# Mutations in an antibody Fv against an Exiguobacterium HEAT repeat

Target, a HEAT repeat from Exiguobacterium (residues unprefixed): MDNSKDLIELVLDVTASDAERDDAAIDLGFVSNDPSIQTALLTIANDKHTDEMIRASCGESLAQIWMKNNEFDLNNLSRLRGIAHVEALECFERENSDE

Starting Fv (heavy chain H: and light chain L:, each numbered sequentially): VH: QVQLVQSGAEVKKPGSSVKVSCKASGGSFSSIIISWVRQAPGQGLEYLGWIFINYGSTKYNEKFKGRVTITADKSTSTAYMELSSLRSEDTAVYYCARDGRRSRGEGDMLYWGQGTMVTVSS VL: DVVMTQSPLSLPVTLGQPASISCRSSQSLLGLAGNNYLYWFQQRPGQSPRRLIYKASNRDSGVPDRFSGSGSGTDFTLKISRVEAEDVGVYYCMQSLSSPYTFGQGTKLEIK

Modelled complex:
């Protein structure tokens, strides 16, 4: 069963409720590394027609994926705009601070 | 420790406005959504709307369209709810509530302020 | 708006006995990915509401395990396995699938 495919379809589905789309964006940050996940998250993260809550979740999930893959760098971060960029950077800083 | 501290009680005349503040502190989750809920004396809970405090995005209960304005000052992590054209039926305790950790799917209204009594009387 | 209907509205219970509160929504709260967008709150006399359960069945940290939530779609239940004196208060369900978020009328739990 391809759980990531269903989550990708949900986050991209503009007719689904914001609550459902936001949960899908969050959950995609914890799924197995699949290049199609990053593509879907980037698409929604930069979509100005999508609710800012959902875009923020996409940015955070991308940061989590990039950190897990040792891919968090300026090149990847620069692919994000607005709220998603801010959330990705804050996620990285939080995870790399001395707590 | 996440903490929400609201401004003090207010007594207002009909037709005026009130602005209640809610200062959030503790818990660094990168996402802070403040919801506003009211409760008239002896009554149930009624949702007013929310604000994504760091970005200013809002959603409102359409019932209050035109009378409620929710704003934020992200430099102080403070949300504000302003209710205009007050009537006696707006007498209520006004609560703010903060979401849980969004990266963990913890949902809305986990942490609550102490409440602000707003009394509307002539 | 989604209408949330609680039953009973008044619930007198003997200490140590179980209690059960029903919440019914006018629309399904089951999302496409299987989450139920239903919350339970407790409000003790003179206090702010306290969240007990999120997404129908997930108990929040610090909530005693005598509290449990169940149900799916339109019918949900909050159960207290053994009522204690501190459980006195009003219990509310709330849905968050559709804007605006809406609460049930409340169920007042009292000790007989």
């Amino acid at each position: 069963m391809d759980n990531s495919k269903d989550l990708i379809e949900l986050v991209l589905d503009v007719t689904a409720s914001d609550a459902e789309r936001d949960d899908a964006a969050i959950d995609l940050g914890f799924v197995s590394n699949d290049p199609s996940i990053q593509t879907a998250l980037l698409t929604i993260a930069n979509d100005k027609h999508t609710d800012e809550m959902i875009r923020a979740s996409c940015g955070e999930s991308l940061a989590q994926i990039w950190m897990k893959n040792n891919e968090f760098d300026l090149n990847n971060l620069s692919r994000l705009r607005g709220i998603a960029h801010v959330e990705a950077l804050e996620c990285f800083e939080r995870e790399n601070s001395d707590e | 420790q996440v903490q929400l501290v609201q401004s003090g009680a207010e007594v207002k005349k009909p037709g005026s406005s009130v602005k209640v503040s809610c200062k959030a502190s503790g818990g660094s989750f990168s996402s802070i959504i403040i919801s506003w809920v009211r409760q008239a004396p002896g009554q149930g809970l009624e949702y007013l709307g929310w604000i994504f405090i760091n970005y200013g995005s809002t959603k409102y209960n359409e019932k209050f369209k035109g009378r409620v304005t929710i704003t934020a000052d992200k430099s102080t992590s403070t949300a504000y709810m302003e209710l205009s054209s007050l009537r006696s039926e707006d007498t209520a305790v006004y609560y703010c509530a903060r979401d849980g950790r969004r990266s963990r799917g913890e949902g809305d209204m986990l942490y609550w302020g102490q409440g602000t009594m707003v009394t509307v009387s002539s | 708006d989604v209408v949330m209907t609680q039953s009973p509205l008044s619930l007198p219970v003997t200490l140590g006995q179980p209690a059960s509160i029903s919440c019914r929504s006018s629309q399904s709260l089951l999302g496409l990915a299987g989450n139920n967008y239903l919350y339970w709150f407790q409000q003790r006399p003179g206090q702010s509401p306290r969240r007990l359960i999120y997404k129908a069945s997930n108990r929040d940290s610090g909530v005693p395990d005598r509290f449990s939530g169940s149900g799916s779609g339109t019918d949900f239940t909050l159960k207290i396995s053994r009522v204690e004196a501190e459980d006195v208060g009003v219990y509310y369900c709330m849905q968050s699938l559709s804007s605006p978020y809406t609460f049930g009328q409340g169920t007042k739990l009292e000790i007989k």

All structures and effects on binding were computed, not measured, and reflect how a structure prediction model judged the interface.

## L:Tyr37→Arg

L:Tyr37→Arg, in CDR-L1, was computed to be unfavorable relative to its parent, the starting Fv. The tyrosine had rested against Ala19, Glu20 and Asp23 and hydrogen-bonded to Asp23. The arginine could not be placed reliably, so its contacts were uncertain, but losing the ring's fit probably mattered. The parent was kept.

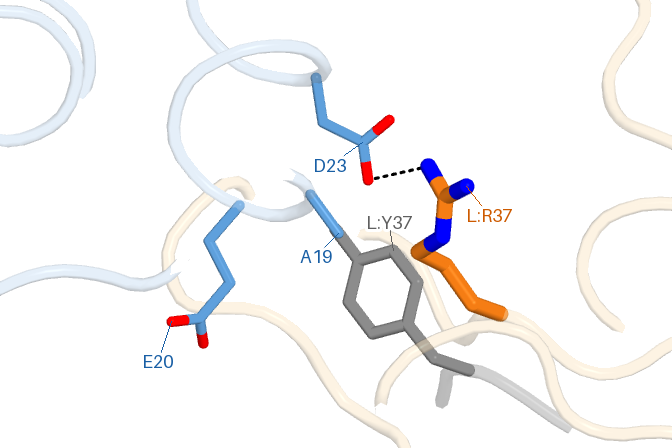
L:Tyr37→Arg beside Ala19, Glu20 and Asp23, with the old side chain gray, the new one orange and target residues blue. Each close-up shows one of several predicted models, with close polar atoms joined by dashes; only those that persist from model to model count as bonds in the text.

## L:Leu32→Arg

In the same loop, L:Leu32→Arg was computed to be strongly favorable. Arginine preserved the packing against Leu10 and the backbone hydrogen bond to Glu20 while adding a salt bridge to Asp13. That charge pair apparently outweighed some lost CDR-H2 packing against Met53 and Glu87. This mutant became the parent.

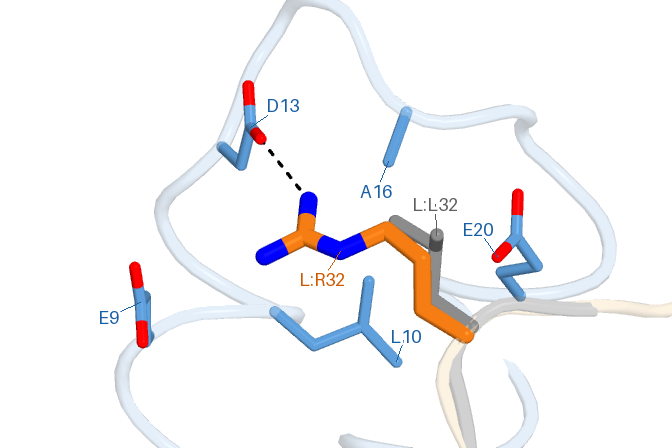
L:Leu32→Arg with Leu10, Asp13 and Glu20.

## H:Gly100→Ile/L:Ala33→Leu

The double mutant H:Gly100→Ile/L:Ala33→Leu was computed to be favorable. L:Ala33 had only grazed Leu10, whereas leucine packed against both Leu7 and Leu10, a hydrophobic patch on a target helix. H:Ile100, like the glycine, made no consistent target contact, but its CDR-H3 neighbors rearranged: H:Arg101 gained a hydrogen bond to Ser57, and H:Arg102 released Asp22, Met53 and Ser57. Neither mutation could be credited alone, and both were carried forward.

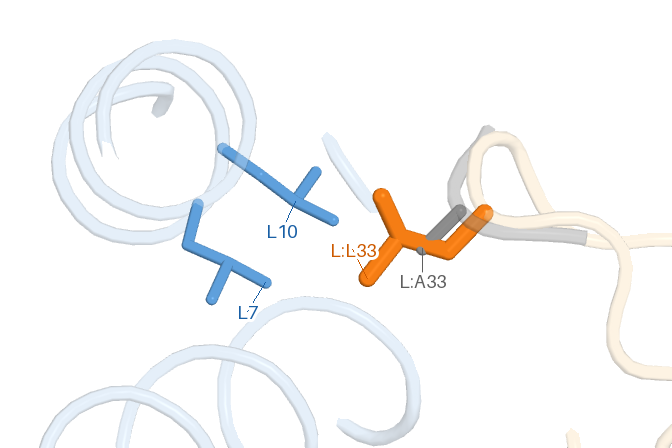
L:Ala33→Leu with Leu7 and Leu10.

## L:Ser98→Glu

L:Ser98→Glu, in CDR-L3, was computed to be about neutral. Serine had no lasting contact with the target, and glutamate merely brushed Ser17, suggesting a peripheral position. H:Arg101 picked up packing against Met53, but the mutation was not retained.

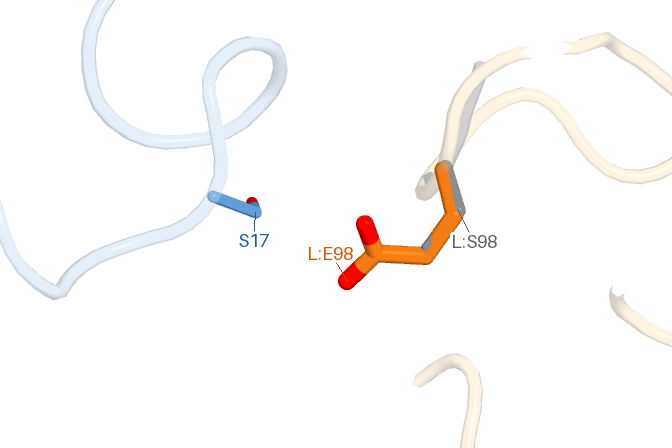
L:Ser98→Glu beside Ser17.

## L:Gly31→His

A strongly unfavorable effect was computed for L:Gly31→His. Glycine had scarcely reached Glu20. Histidine packed against Leu10 and Glu20, and H:Arg102 gained contact with Ile26, but L:Leu33 lost Leu7. The added bulk may have disturbed how CDR-L1 sat on the target, or the loop may have needed glycine's backbone freedom. Glycine stayed.

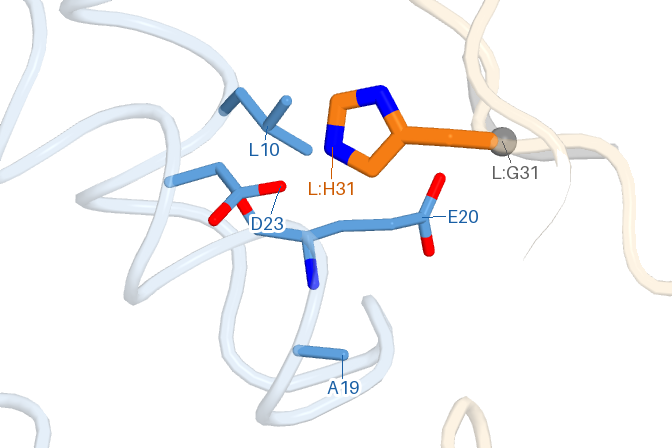
L:Gly31→His with Leu10, Ala19, Glu20 and Asp23.

## L:Leu33→Tyr

L:Leu33→Tyr was computed to be unfavorable and was set aside. The ring kept Leu10 but exchanged hydrophobic Leu7 for charged Asp6, suggesting that it fitted the patch less well than leucine. In the heavy chain, H:Ser31 gained a hydrogen bond to Glu60 and H:Lys74 a salt bridge to Glu90, while H:Ser57 lost its packing against Glu52.

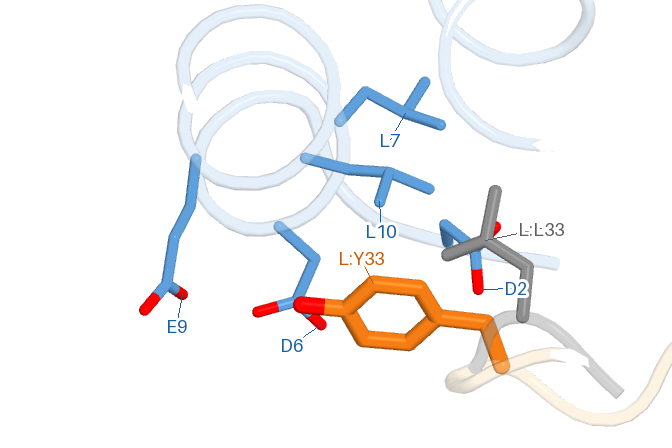
L:Leu33→Tyr with Asp6, Leu7 and Leu10.

## H:Arg101→Asn/L:Arg32→Leu

Together, H:Arg101→Asn/L:Arg32→Leu were computed to be strongly unfavorable. H:Arg101 had formed a salt bridge to Asp22 and a hydrogen bond to Ser57, whereas asparagine only skimmed the surface. L:Leu32 kept the backbone hydrogen bond to Glu20 and packed there, but could not pair with Asp13. L:Leu33 also lost Leu7. Removing positive charge from an acidic site was a likely cause, though this mutant could not apportion the cost. Both arginines remained.

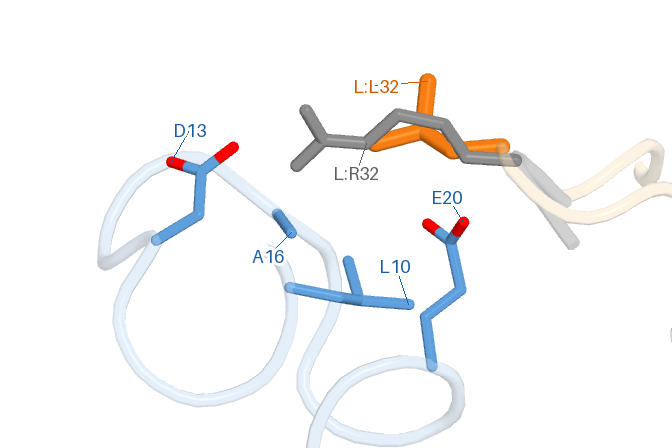
L:Arg32→Leu with Leu10, Asp13, Ala16 and Glu20.

## L:Tyr37→Lys

The mutation L:Tyr37→Lys was computed to be unfavorable. Lysine formed a salt bridge with Asp23, but L:Lys55 lost its own bridge to that residue, and the ring's packing against Ala19, Glu20 and Asp23 disappeared. Extra packing by nearby residues did not appear to compensate. As with arginine here, positive charge seemed a poor substitute for a hydrogen-bonding ring, and tyrosine stayed.

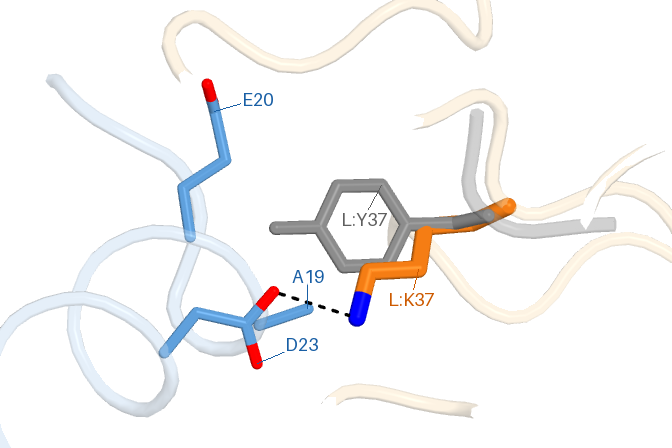
L:Tyr37→Lys with Ala19, Glu20 and Asp23.

## H:Phe52→Tyr

In CDR-H2, H:Phe52→Tyr was computed to be favorable. The ring still lay against Met53, Ile83 and Glu87, though no longer Ala56, and now hydrogen-bonded to Glu87. The hydroxyl plausibly suited a spot where hydrophobic surface met a carboxylate. H:Arg101 also gained a salt bridge to Glu87 and packing against Met53, and H:Arg102 reached Ile26, while H:Ile33 left Met53. This mutant became the parent.

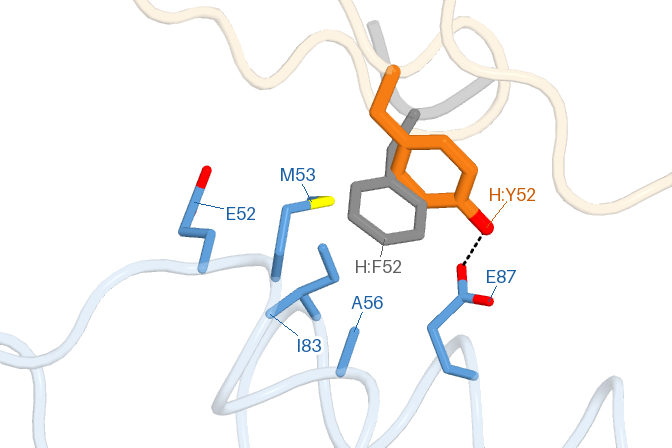
H:Phe52→Tyr with Met53, Ala56, Ile83 and Glu87.

## L:Asn35→Tyr

L:Asn35→Tyr, in CDR-L1, was computed to be unfavorable. Asparagine had made only glancing contact with Asp23, while tyrosine packed against it and hydrogen-bonded to Asp27. These local gains did not explain the result, and changes elsewhere were mixed, including lost packing of H:Tyr52 against Glu87 and H:Arg101 against Ala56. The parent was unchanged.

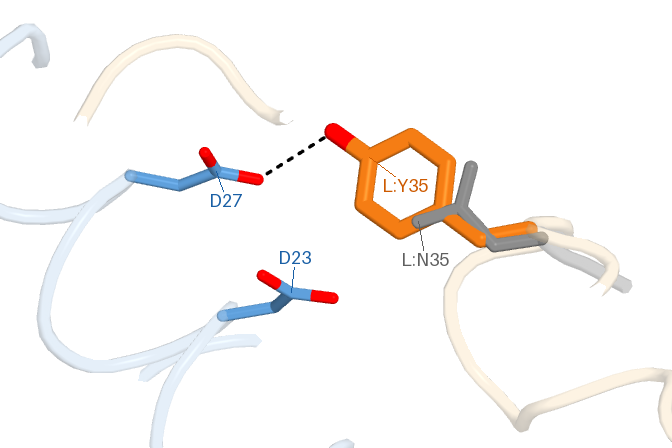
L:Asn35→Tyr with Asp23 and Asp27.

## L:Gly31→Ser/L:Leu33→His

The pair L:Gly31→Ser/L:Leu33→His was computed to be strongly unfavorable and was dropped. Serine packed against Glu20, which glycine had hardly touched. Histidine contacted Asp6 and Leu10, giving up leucine's contacts with Leu7, Asp23 and Ala24. Either mutation could have contributed, since replacing L:Gly31 and putting a ring at L:Leu33 had each been disfavored earlier.

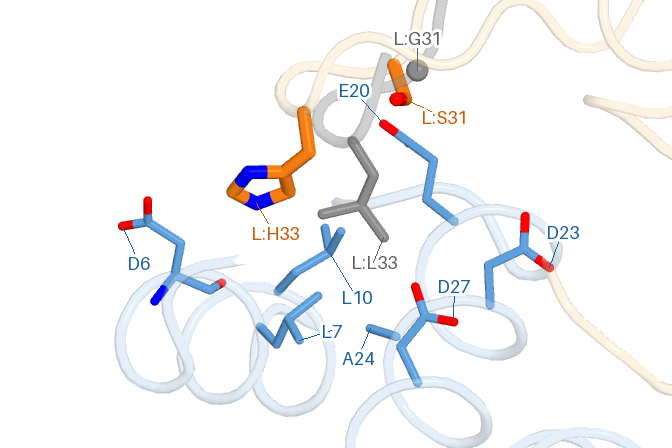
L:Gly31→Ser/L:Leu33→His with Asp6, Leu7, Leu10, Glu20, Asp23 and Ala24.

## H:Arg104→Gly

Trimming a CDR-H3 side chain with H:Arg104→Gly was computed to be unfavorable. Arginine had lain against Ile26 and formed a salt bridge with Asp27, and glycine offered no stable contact in return. H:Arg101 also shifted its packing from Met53 and Ala56 to Glu60. The missing side chain, and perhaps a looser loop, could account for the result. Arginine was retained.

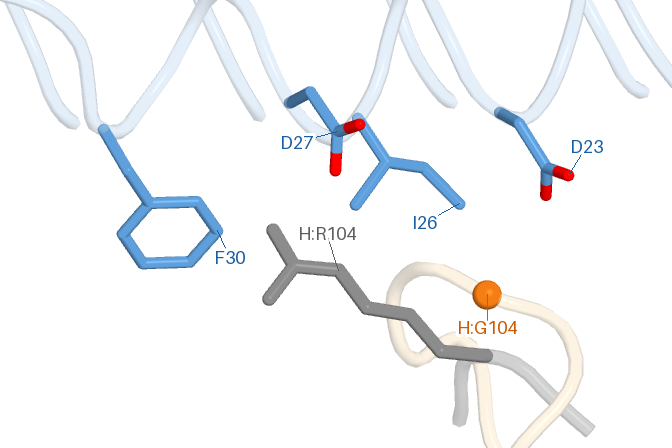
H:Arg104→Gly with Asp23, Ile26, Asp27 and Phe30.

## H:Arg102→Lys

H:Arg102→Lys preserved the positive charge and was computed to be unfavorable. Arginine had packed against Ile26 and Glu60, formed a salt bridge with Glu60, and hydrogen-bonded to Ser61, Gln64 and the Ser57 backbone. Lysine only brushed Ile26. This network seemed to need the broad, donor-rich guanidinium group, so charge alone was apparently insufficient. The parent stood.

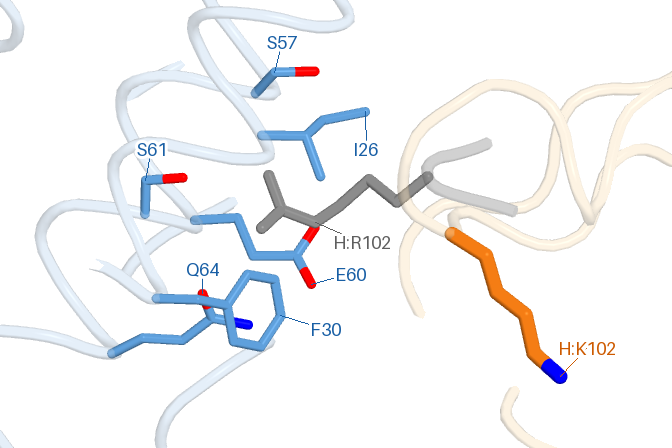
H:Arg102→Lys with Ile26, Ser57, Glu60, Ser61 and Gln64.

## H:Asn54→Ser

For H:Asn54→Ser, in CDR-H2, essentially no change was computed. Asparagine had hydrogen-bonded to Glu87 and Glu90, while serine just grazed Glu87. Those bonds may have contributed little, as often happens where water can satisfy the same groups. The parent kept its asparagine.

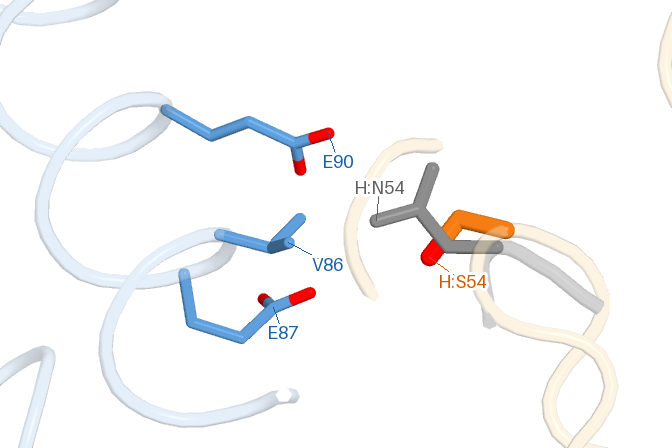
H:Asn54→Ser with Val86, Glu87 and Glu90.

## H:Arg101→Asn

On its own, H:Arg101→Asn was computed to be unfavorable. In this parent, arginine packed against Met53 and Ala56, hydrogen-bonded to Ser57 and formed salt bridges with Glu60 and Glu87. Asparagine held no persistent contact, and H:Tyr52 and H:Arg102 lost packing too. Both reach and charge probably mattered, and arginine stayed.

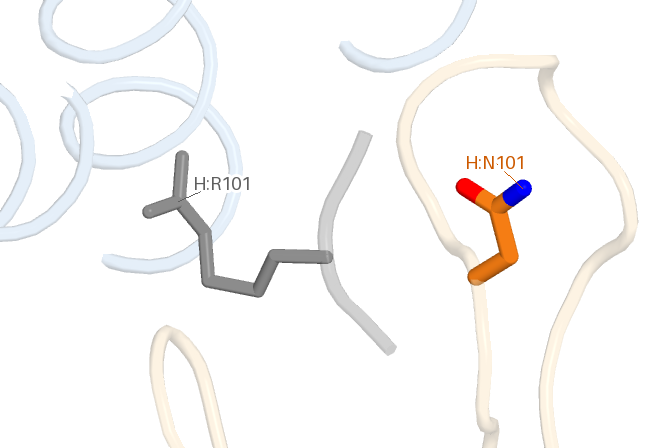
H:Arg101→Asn, with the old binder laid onto the new pose and no target residue close enough to draw.

## L:Arg32→Leu

The single mutation L:Arg32→Leu was computed to be unfavorable and was not adopted. The backbone hydrogen bond to Glu20 survived, but the Asp13 salt bridge and Leu10 packing did not, and L:Leu33 lost contact with Asp23. This agreed with the predicted gain from the opposite mutation and again pointed to the value of pairing with Asp13.

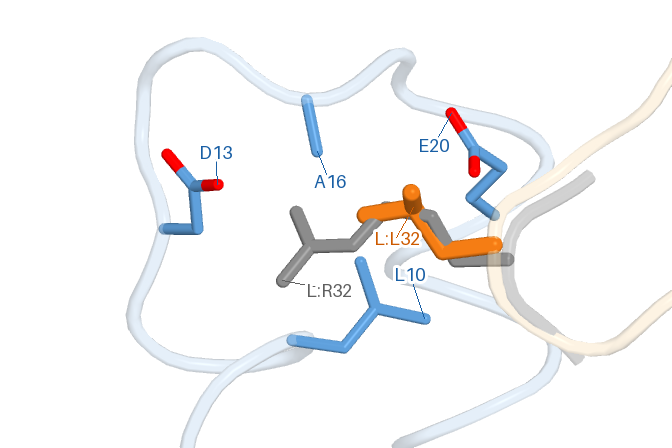
L:Arg32→Leu with Leu10, Asp13, Ala16 and Glu20.

## The resulting Fv and the target's preferences

The best design carried H:Phe52→Tyr/H:Gly100→Ile/L:Leu32→Arg/L:Ala33→Leu. It was computed to be far more favorable than the starting Fv, and its interface was predicted with confidence.

Its sequence: VH: QVQLVQSGAEVKKPGSSVKVSCKASGGSFSSIIISWVRQAPGQGLEYLGWIYINYGSTKYNEKFKGRVTITADKSTSTAYMELSSLRSEDTAVYYCARDIRRSRGEGDMLYWGQGTMVTVSS VL: DVVMTQSPLSLPVTLGQPASISCRSSQSLLGRLGNNYLYWFQQRPGQSPRRLIYKASNRDSGVPDRFSGSGSGTDFTLKISRVEAEDVGVYYCMQSLSSPYTFGQGTKLEIK

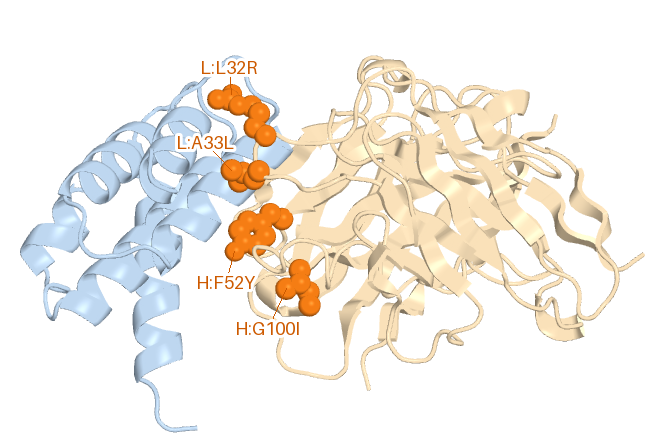
The whole final complex, with the target pale blue, the binder pale orange and side chains that differ from the start as orange spheres.

The predictions favored arginines placed to meet this target's carboxylates: L:Arg32 at Asp13, H:Arg101 at Glu60 and Glu87, H:Arg102 at Glu60 and its polar neighbors, and H:Arg104 at Asp27. They favored tyrosine where a ring could both pack and hydrogen-bond to an acid, as H:Tyr52 did at Glu87 and L:Tyr37 at Asp23. Over Leu7 and Leu10, they preferred aliphatic L:Leu33, with L:Gly31 left small. Other modelled contacts, including H:Trp50 against Met53, H:Tyr55 against Ile83 and Val86, and H:Lys59 with Asp18 and Asp51, went untested.

The predictions argued against shortening those arginines, even to lysine at H:Arg102, against trading L:Tyr37 for a positive charge, and against rings in place of L:Gly31, L:Leu33 or L:Asn35. Added charge or contact was not enough by itself, and seemed to help only where the side chain suited its patch of the target.